User: The target is a CoA binding domain protein from Bacillota.

Target sequence: MTIQQALDQKVWAVIGATDKTEKFGYKIYKCLKDHGYEVYPVNPNVAEVDGDKCYSSLSALPVVPAVVDFVVPESAGLAALDECKELGISTVWLQPGADKPSVVEKAHALNLHVIQDCVLVQLP

Starting nanobody, numbered sequentially like the target: QVQLVETGGGLVQPGGSLRLSCTASGFINEDEWSYWVRQAPGKGLEWLSGINYDGSVTSYARSVKGRFTISRDNAKNTLYLQMNSLQPDDTAVYFCVKLEVFDDFESYAMYWGQGTQVTVSS

Predicted structure:
Amino acid sequence: MTIQQALDQKVWAVIGATDKTEKFGYKIYKCLKDHGYEVYPVNPNVAEVDGDKCYSSLSALPVVPAVVDFVVPESAGLAALDECKELGISTVWLQPGADKPSVVEKAHALNLHVIQDCVLVQLP
Amino acid sequence: QVQLVETGGGLVQPGGSLRLSCTASGFINEDEWSYWVRQAPGKGLEWLSGINYDGSVTSYARSVKGRFTISRDNAKNTLYLQMNSLQPDDTAVYFCVKLEVFDDFESYAMYWGQGTQVTVSS
């Protein structure tokens, strides 16, 4: 799957979205939202992001996203990959800092489509 | 403090080539991604290409894929954009952009150079 093919998908989730507006997870979520994507913030420690309900996990989402955007440390990313596989989510977008070699290797081992890039760059 | 300086812009004829350079000063960690972005006269920003720290992942906008090549030399703290088959609509100011993520996503920084002018005209 190419970057453009992923960006053509309408339904996204951002794992690591946050309500702290200066942080990367907020900027990623807000960028997708402002460009018209159906994007769901996921963070077990946050109730709302930019006024929208934030979900505790991917399994708590009301829909199955086509793309999951990762803005989390290595250990959380490794766990979230298992959840993606269990839920039938096939495409993961690893933001700068979330694309540790172990995370990339596990995503490939699970036969997930892996993108390593930044939506802030792709959606100016 | 990171500072970025672009060089290599100028006037070129259609079909010509240029190589842009971006030299960074200051410390940049291994989670850094680098990008080239341009802004044509009277238009918004267009993100062109990206590269991760070790160069193992590159990406290109459809408008430049096959014509432009991003690369980096970490020993020189330098990012490159080789631009071939230039056309008049490639005329723009070209910016180097670097993105760092710190402290398990507690913060991030995005650095921009001042830009270098590329003009494609007969």

All structures and effects discussed here are model predictions, untested by experiment.

What does the binder mutation Y108L do?

Advisor: Y108L is predicted to be tolerated, with no real gain. In the binder's CDR3, Tyr108 lies against target Lys23, Phe24 and Lys27, whereas leucine reaches only Phe24. Binder Glu106 also loses a backbone hydrogen bond to target Lys23. The aromatic ring appears dispensable, and the starting design stays in place.

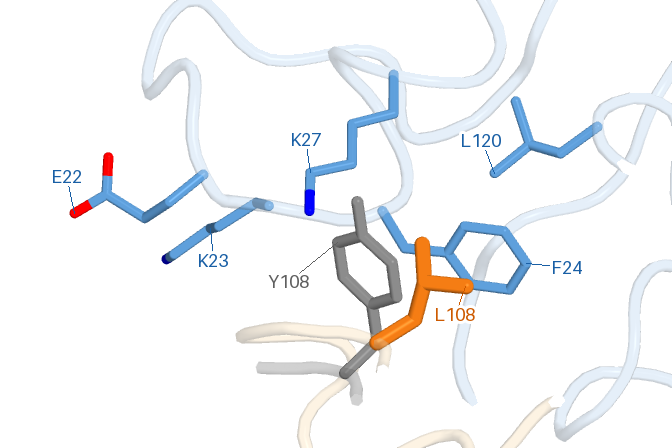
Y108L, with the old side chain gray, the new one orange and target residues, including Lys23, Phe24 and Lys27, blue. Here and below, any dashes link polar atoms that lie close in one sampled model; some don't hold up in repeat predictions, and the text doesn't count them.

User: What about V57L in CDR2?

Advisor: V57L is predicted to be neutral and is not kept. Either side chain touches target Gln116, but the binder shifts. Its Trp47 and Arg62 pick up target Leu120 and Gln4, while other contacts go, including the hydrogen bond from its Tyr35 to target Asp117. The gains and losses may cancel.

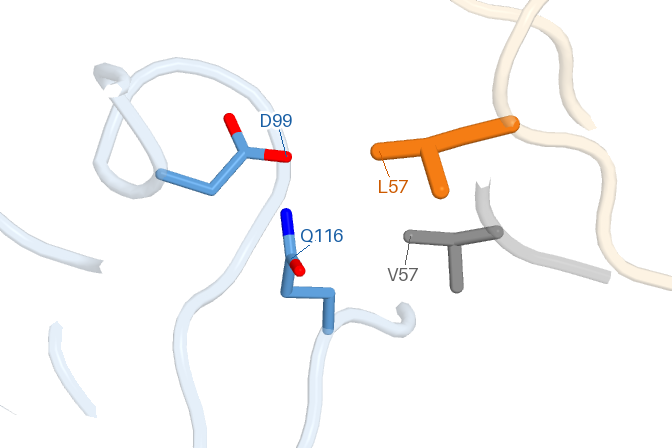
V57L beside target Asp99 and Gln116.

User: And Y35R with V57A?

Advisor: This pair is predicted to be damaging. Tyr35, in the binder's CDR1, normally hydrogen-bonds to target Asp117 and rests against Val121, while binder Val57 meets target Gln116. The mutant has no reliable modelled placement, so its contacts are unknown, and neither mutation can be blamed alone.

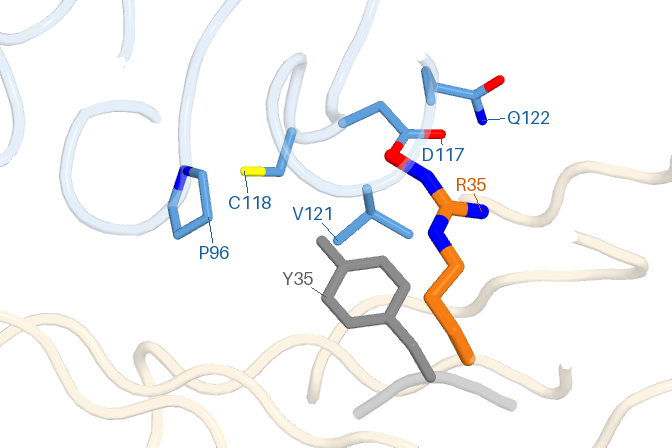
Y35R near target Asp117, Cys118 and Val121.

User: How do S107H and Y108V fare together?

Advisor: They are predicted to be advantageous, and this mutant becomes the best design so far. Binder Val108 keeps target Phe24 and Lys27 but releases Lys23, while residue 107 has no lasting target contact in either form. Binder Phe105 gains a main-chain hydrogen bond with target Phe24, and binder Glu106 trades its backbone bond to Lys23 for packing. CDR3 may sit better, though the two mutations' shares cannot be separated.

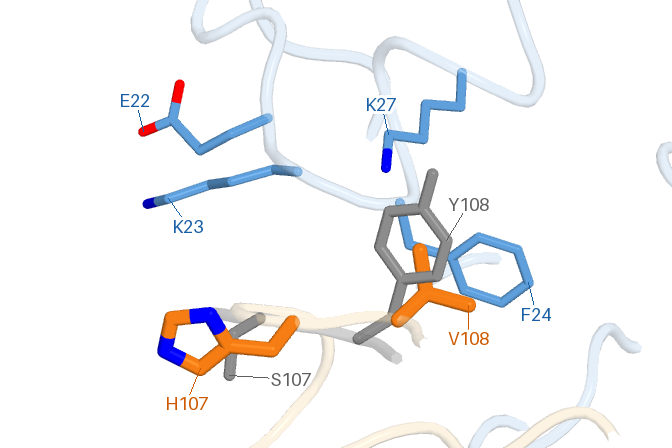
S107H and Y108V with target Lys23, Phe24 and Lys27.

User: What happens on adding W33R and V108I?

Advisor: The prediction is that they are tolerated without benefit, so neither is retained. In CDR1, Trp33 touches target Pro96, Gln116 and Asp117. Arginine keeps only Pro96 of these but forms a salt bridge with target Asp99, which may compensate. Binder Ile108 meets the same residues as valine.

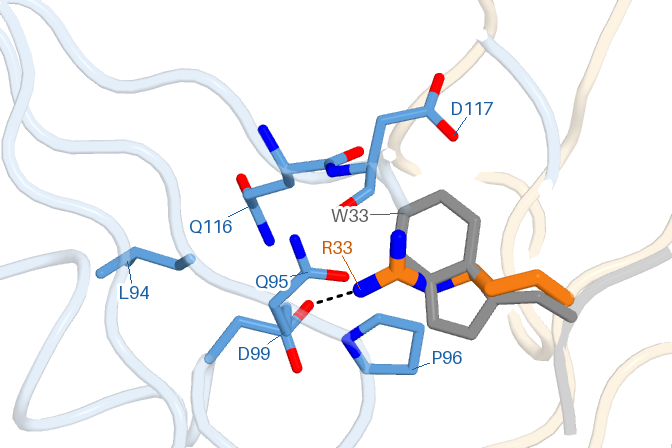
W33R among target Pro96, Asp99, Gln116 and Asp117.

User: What about Y35R paired with V57N?

Advisor: This combination is predicted to be severely damaging. No dependable arrangement emerges to show what replaces the old contacts with target Asp117, Val121 and Gln116. Arginine might seem a natural partner for an aspartate, but both mutants with binder Arg35 suffer, suggesting that charge cannot replace the tyrosine's shape and hydroxyl.

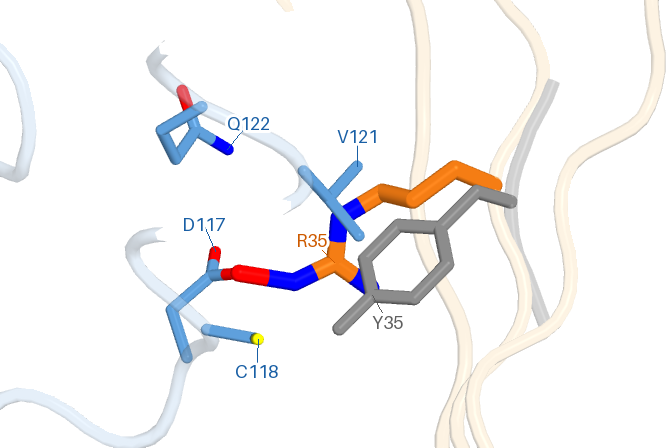
Y35R beside target Asp117, Val121 and Gln122.

User: And L99W with F105Y?

Advisor: Predictions mark these CDR3 mutations as highly damaging. Binder Leu99 sits against target Pro96 and Cys118, and binder Phe105 nestles among target Phe24, Val71, Val72, Pro73, Gly97 and Ala98. Both replacements add bulk, so crowding is plausible, but the mutant cannot be placed with enough certainty to tell.

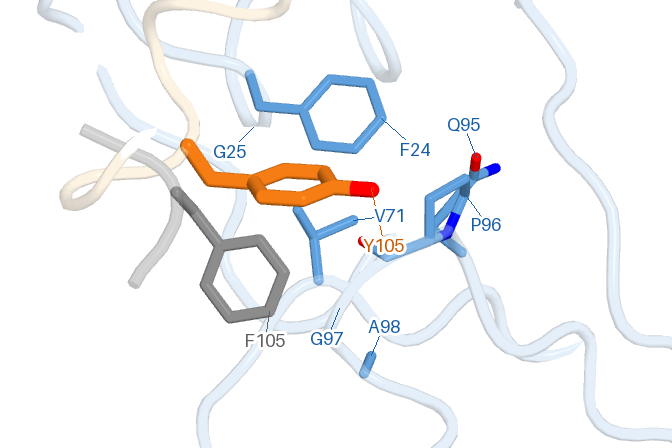
F105Y laid onto the earlier design's pose, near target Phe24, Val71 and Gly97.

User: What does W33M do alone?

Advisor: W33M is predicted to be strongly advantageous, and it joins S107H and Y108V in the best design so far. Methionine keeps target Pro96 and Asp117 and gives up Gln116. Meanwhile, binder Tyr35 gains a hydrogen bond to the backbone of target Cys118, and binder Leu99 reaches target Leu120. A slimmer, flexible side chain probably lets these neighbors settle more closely.

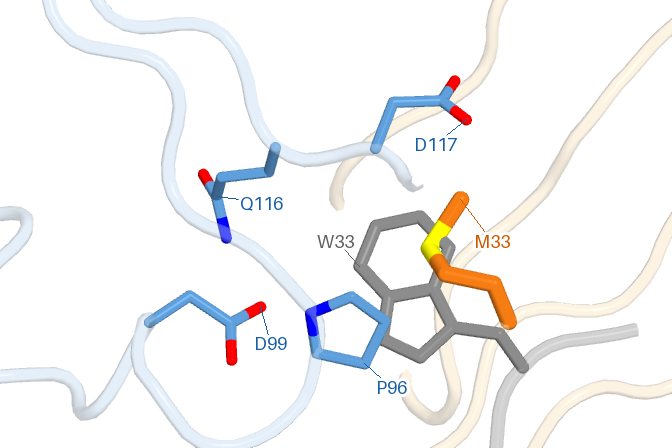
W33M with target Pro96, Gln116 and Asp117.

User: How does V108N compare with that design?

Advisor: V108N is predicted to be very damaging. Valine's packing against target Phe24 and Lys27 gives way to a backbone hydrogen bond with Lys23. The binder shifts and makes some new contacts, but its Met33 and Tyr35 stop packing against target Asp117. Since tyrosine, leucine, valine and isoleucine all serve here, nonpolar contact with Phe24 seems important.

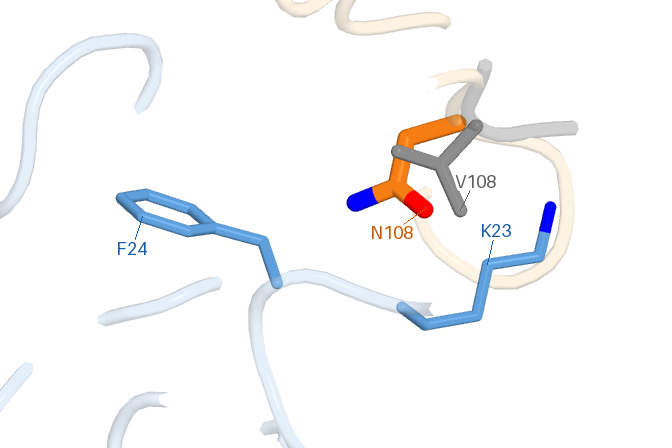
V108N near target Lys23 and Phe24, with the old binder laid onto the new pose.

User: What about Y35M and V101I?

Advisor: Together they are predicted to be strongly damaging. Binder Met35 still touches target Val121 but lacks tyrosine's hydrogen bonds to Asp117 and Cys118. In CDR3, Ile101 meets target Phe24 and Pro96 just as valine does. The missing bonds are the likelier cause, although this mutant does not isolate them.

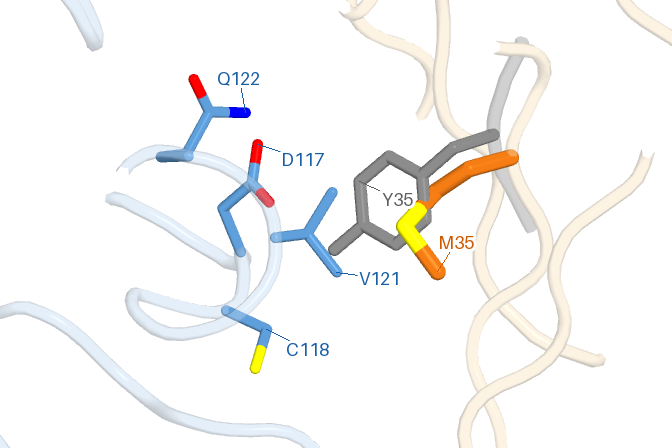
Y35M beside target Asp117, Cys118 and Val121.

User: And M33D with Y35F?

Advisor: A severely damaging effect is predicted. The mutant has no trustworthy pose, so any explanation rests on chemistry. Binder Asp33 would put a negative charge where methionine meets target Pro96 and the acidic Asp117, and binder Phe35 lacks the hydroxyl that bonds to target Asp117 and Cys118.

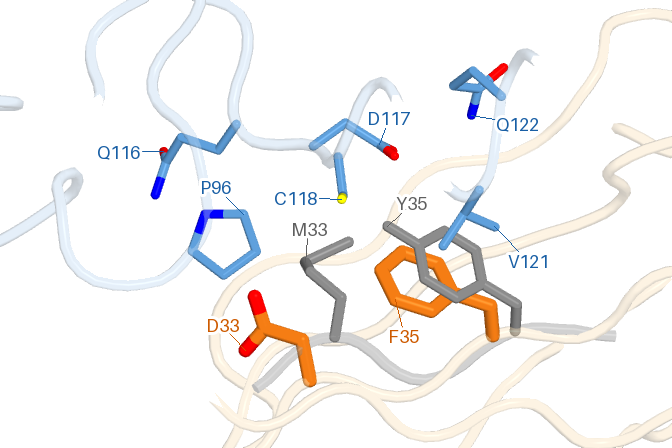
M33D and Y35F with target Pro96, Asp117 and Cys118.

User: What comes of Y35W plus V101P?

Advisor: They too are predicted to be highly damaging, and the binder's placement becomes uncertain. Tryptophan is probably unable to reproduce tyrosine's hydrogen bonds, while proline could distort CDR3 where valine meets target Phe24 and Pro96. Either or both could be responsible.

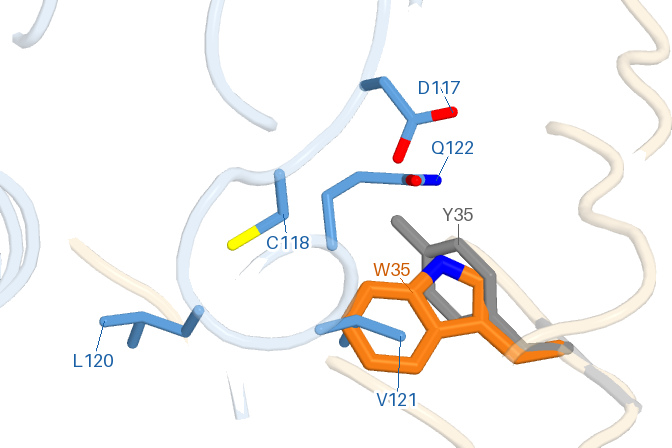
Y35W laid onto the earlier design's pose, near target Asp117, Cys118 and Val121.

User: How about S59Y and F105M?

Advisor: These are predicted to be tolerated, leaving the best design so far unchanged. In CDR2, Ser59 only grazes target Ile3 and Asp117, whereas tyrosine leans on both and hydrogen-bonds to Gln122. Binder Met105 keeps most of phenylalanine's partners but loses target Pro73, and the main-chain bond to target Phe24 passes to binder Glu106. Binder Tyr35 loses its bond to target Cys118, so gains may be offsetting losses.

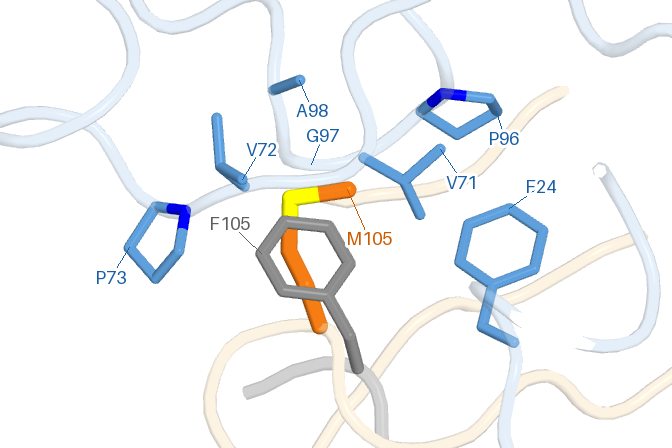
F105M among target Phe24, Val71, Pro73 and Gly97.

User: And S59F with D104E?

Advisor: This mutant is predicted to be very damaging. Binder Phe59 lands on target Pro96, Asp117, Cys118 and Val121 in a different pose, while CDR3 residue 104 only brushes target Pro73 either way. The new ring takes surface previously covered by binder Met33, Tyr35 and Leu99, so its extra contacts may come at the cost of a better arrangement.

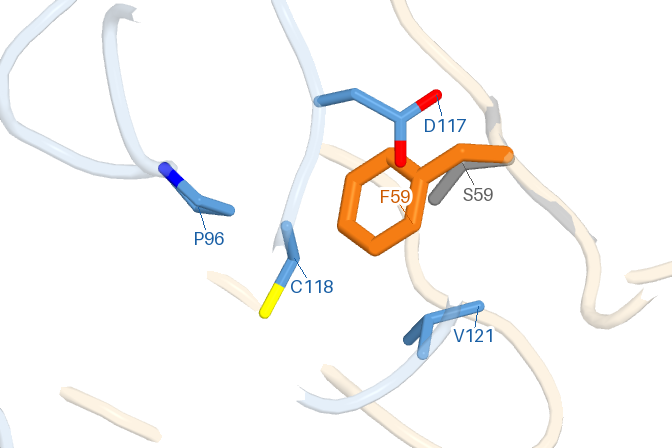
S59F near target Pro96, Asp117 and Val121, with the old binder laid onto the new pose.

User: What does F105G do?

Advisor: F105G is predicted to be damaging. Glycine makes only glancing contact with target Phe24, Val71 and Gly97, vacating the largely nonpolar pocket that the ring fills. Binder Glu106 takes over the main-chain bond to Phe24, but this and other new contacts apparently cannot make up for the lost side chain.

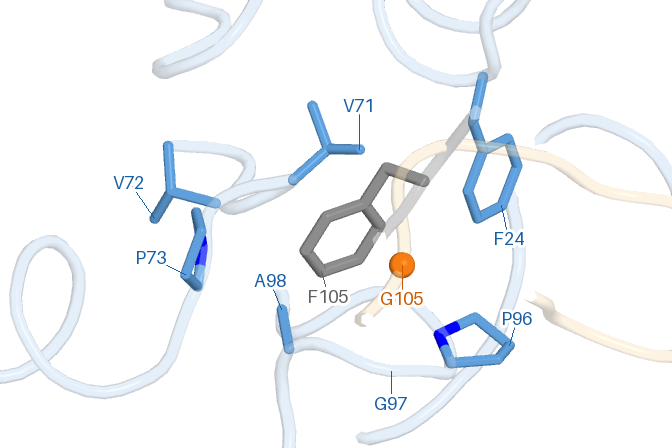
F105G with target Phe24, Val71, Pro73 and Gly97.

User: What about Y35F with S59K?

Advisor: The pair is predicted to be strongly damaging. Binder Phe35 retains target Val121 but loses Asp117 and Cys118, and binder Lys59 rests on target Ile3. Binder Val57 also parts from target Gln116. This again points to the tyrosine hydroxyl, though lysine may contribute.

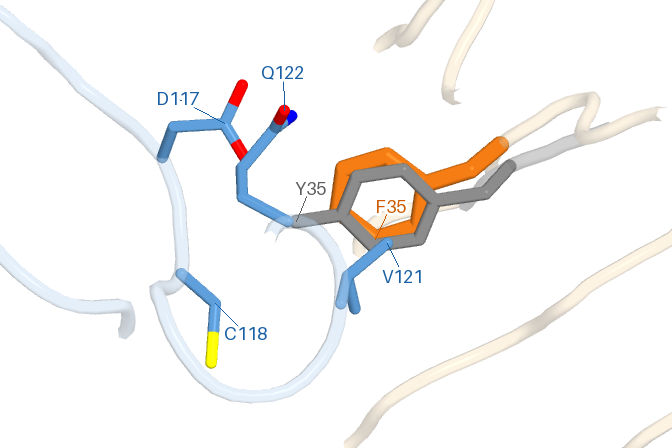
Y35F beside target Asp117, Cys118 and Val121.

User: And the binder mutation L99M?

Advisor: L99M is predicted to be severely damaging. Both side chains touch target Cys118 and Leu120, but methionine exchanges Pro96 for Phe24. Leucine's branched shape may fit better, although so small a change in contacts does not readily explain so large an effect.

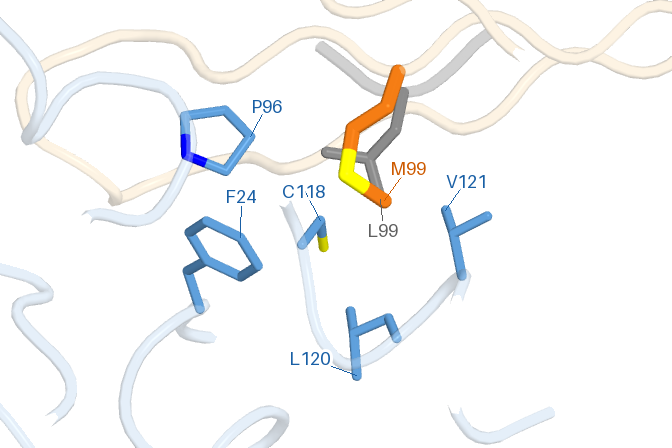
L99M among target Phe24, Pro96, Cys118 and Leu120.

User: How do S59D and E106Q fare?

Advisor: Their predicted effect is highly damaging. In CDR3, Gln106 still lies against target Lys23 but cannot form glutamate's salt bridge. Binder Asp59 touches target Ile3 and brings negative charge to a position near target Asp117. Lost attraction, added repulsion or both could account for the result.

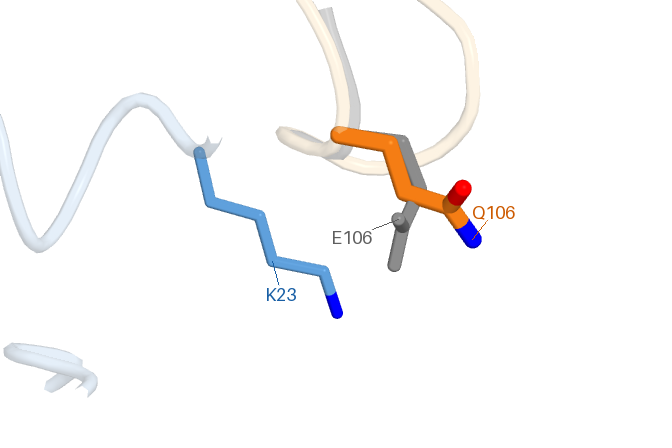
E106Q beside target Lys23.

User: Which design is best overall?

Advisor: The design carrying W33M, S107H and Y108V is predicted to be far better than the start, with a confidently modelled interface.

Its sequence is: QVQLVETGGGLVQPGGSLRLSCTASGFINEDEMSYWVRQAPGKGLEWLSGINYDGSVTSYARSVKGRFTISRDNAKNTLYLQMNSLQPDDTAVYFCVKLEVFDDFEHVAMYWGQGTQVTVSS

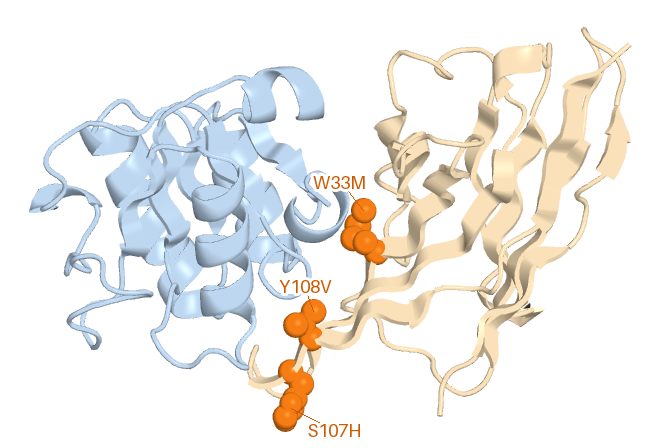
The final complex, with the target pale blue, the binder pale orange and the side chains changed by W33M, S107H and Y108V as orange spheres.

User: What does this target want from a binder?

Advisor: The predictions favor tyrosine at binder position 35, hydrogen-bonded to target Asp117 and Cys118. Every mutant replacing it is damaging, though each carries a second mutation. Nearby, they favor methionine at binder position 33 and leucine at 99, both against target Pro96.

Further along CDR3, they favor a sizable nonpolar side chain at 105, with phenylalanine retained and methionine tolerated alongside S59Y, and a hydrophobic residue such as valine at 108 against target Phe24. The best design also keeps salt bridges from binder Glu106 to target Lys23 and from binder Asp31 to target Lys100, although no mutant isolates either.

The clearest things to avoid in the binder are asparagine at 108, methionine at 99 and glycine at 105. Paired mutations also caution against acidic residues facing target Asp117 and against enlarging binder positions 99 and 105 together.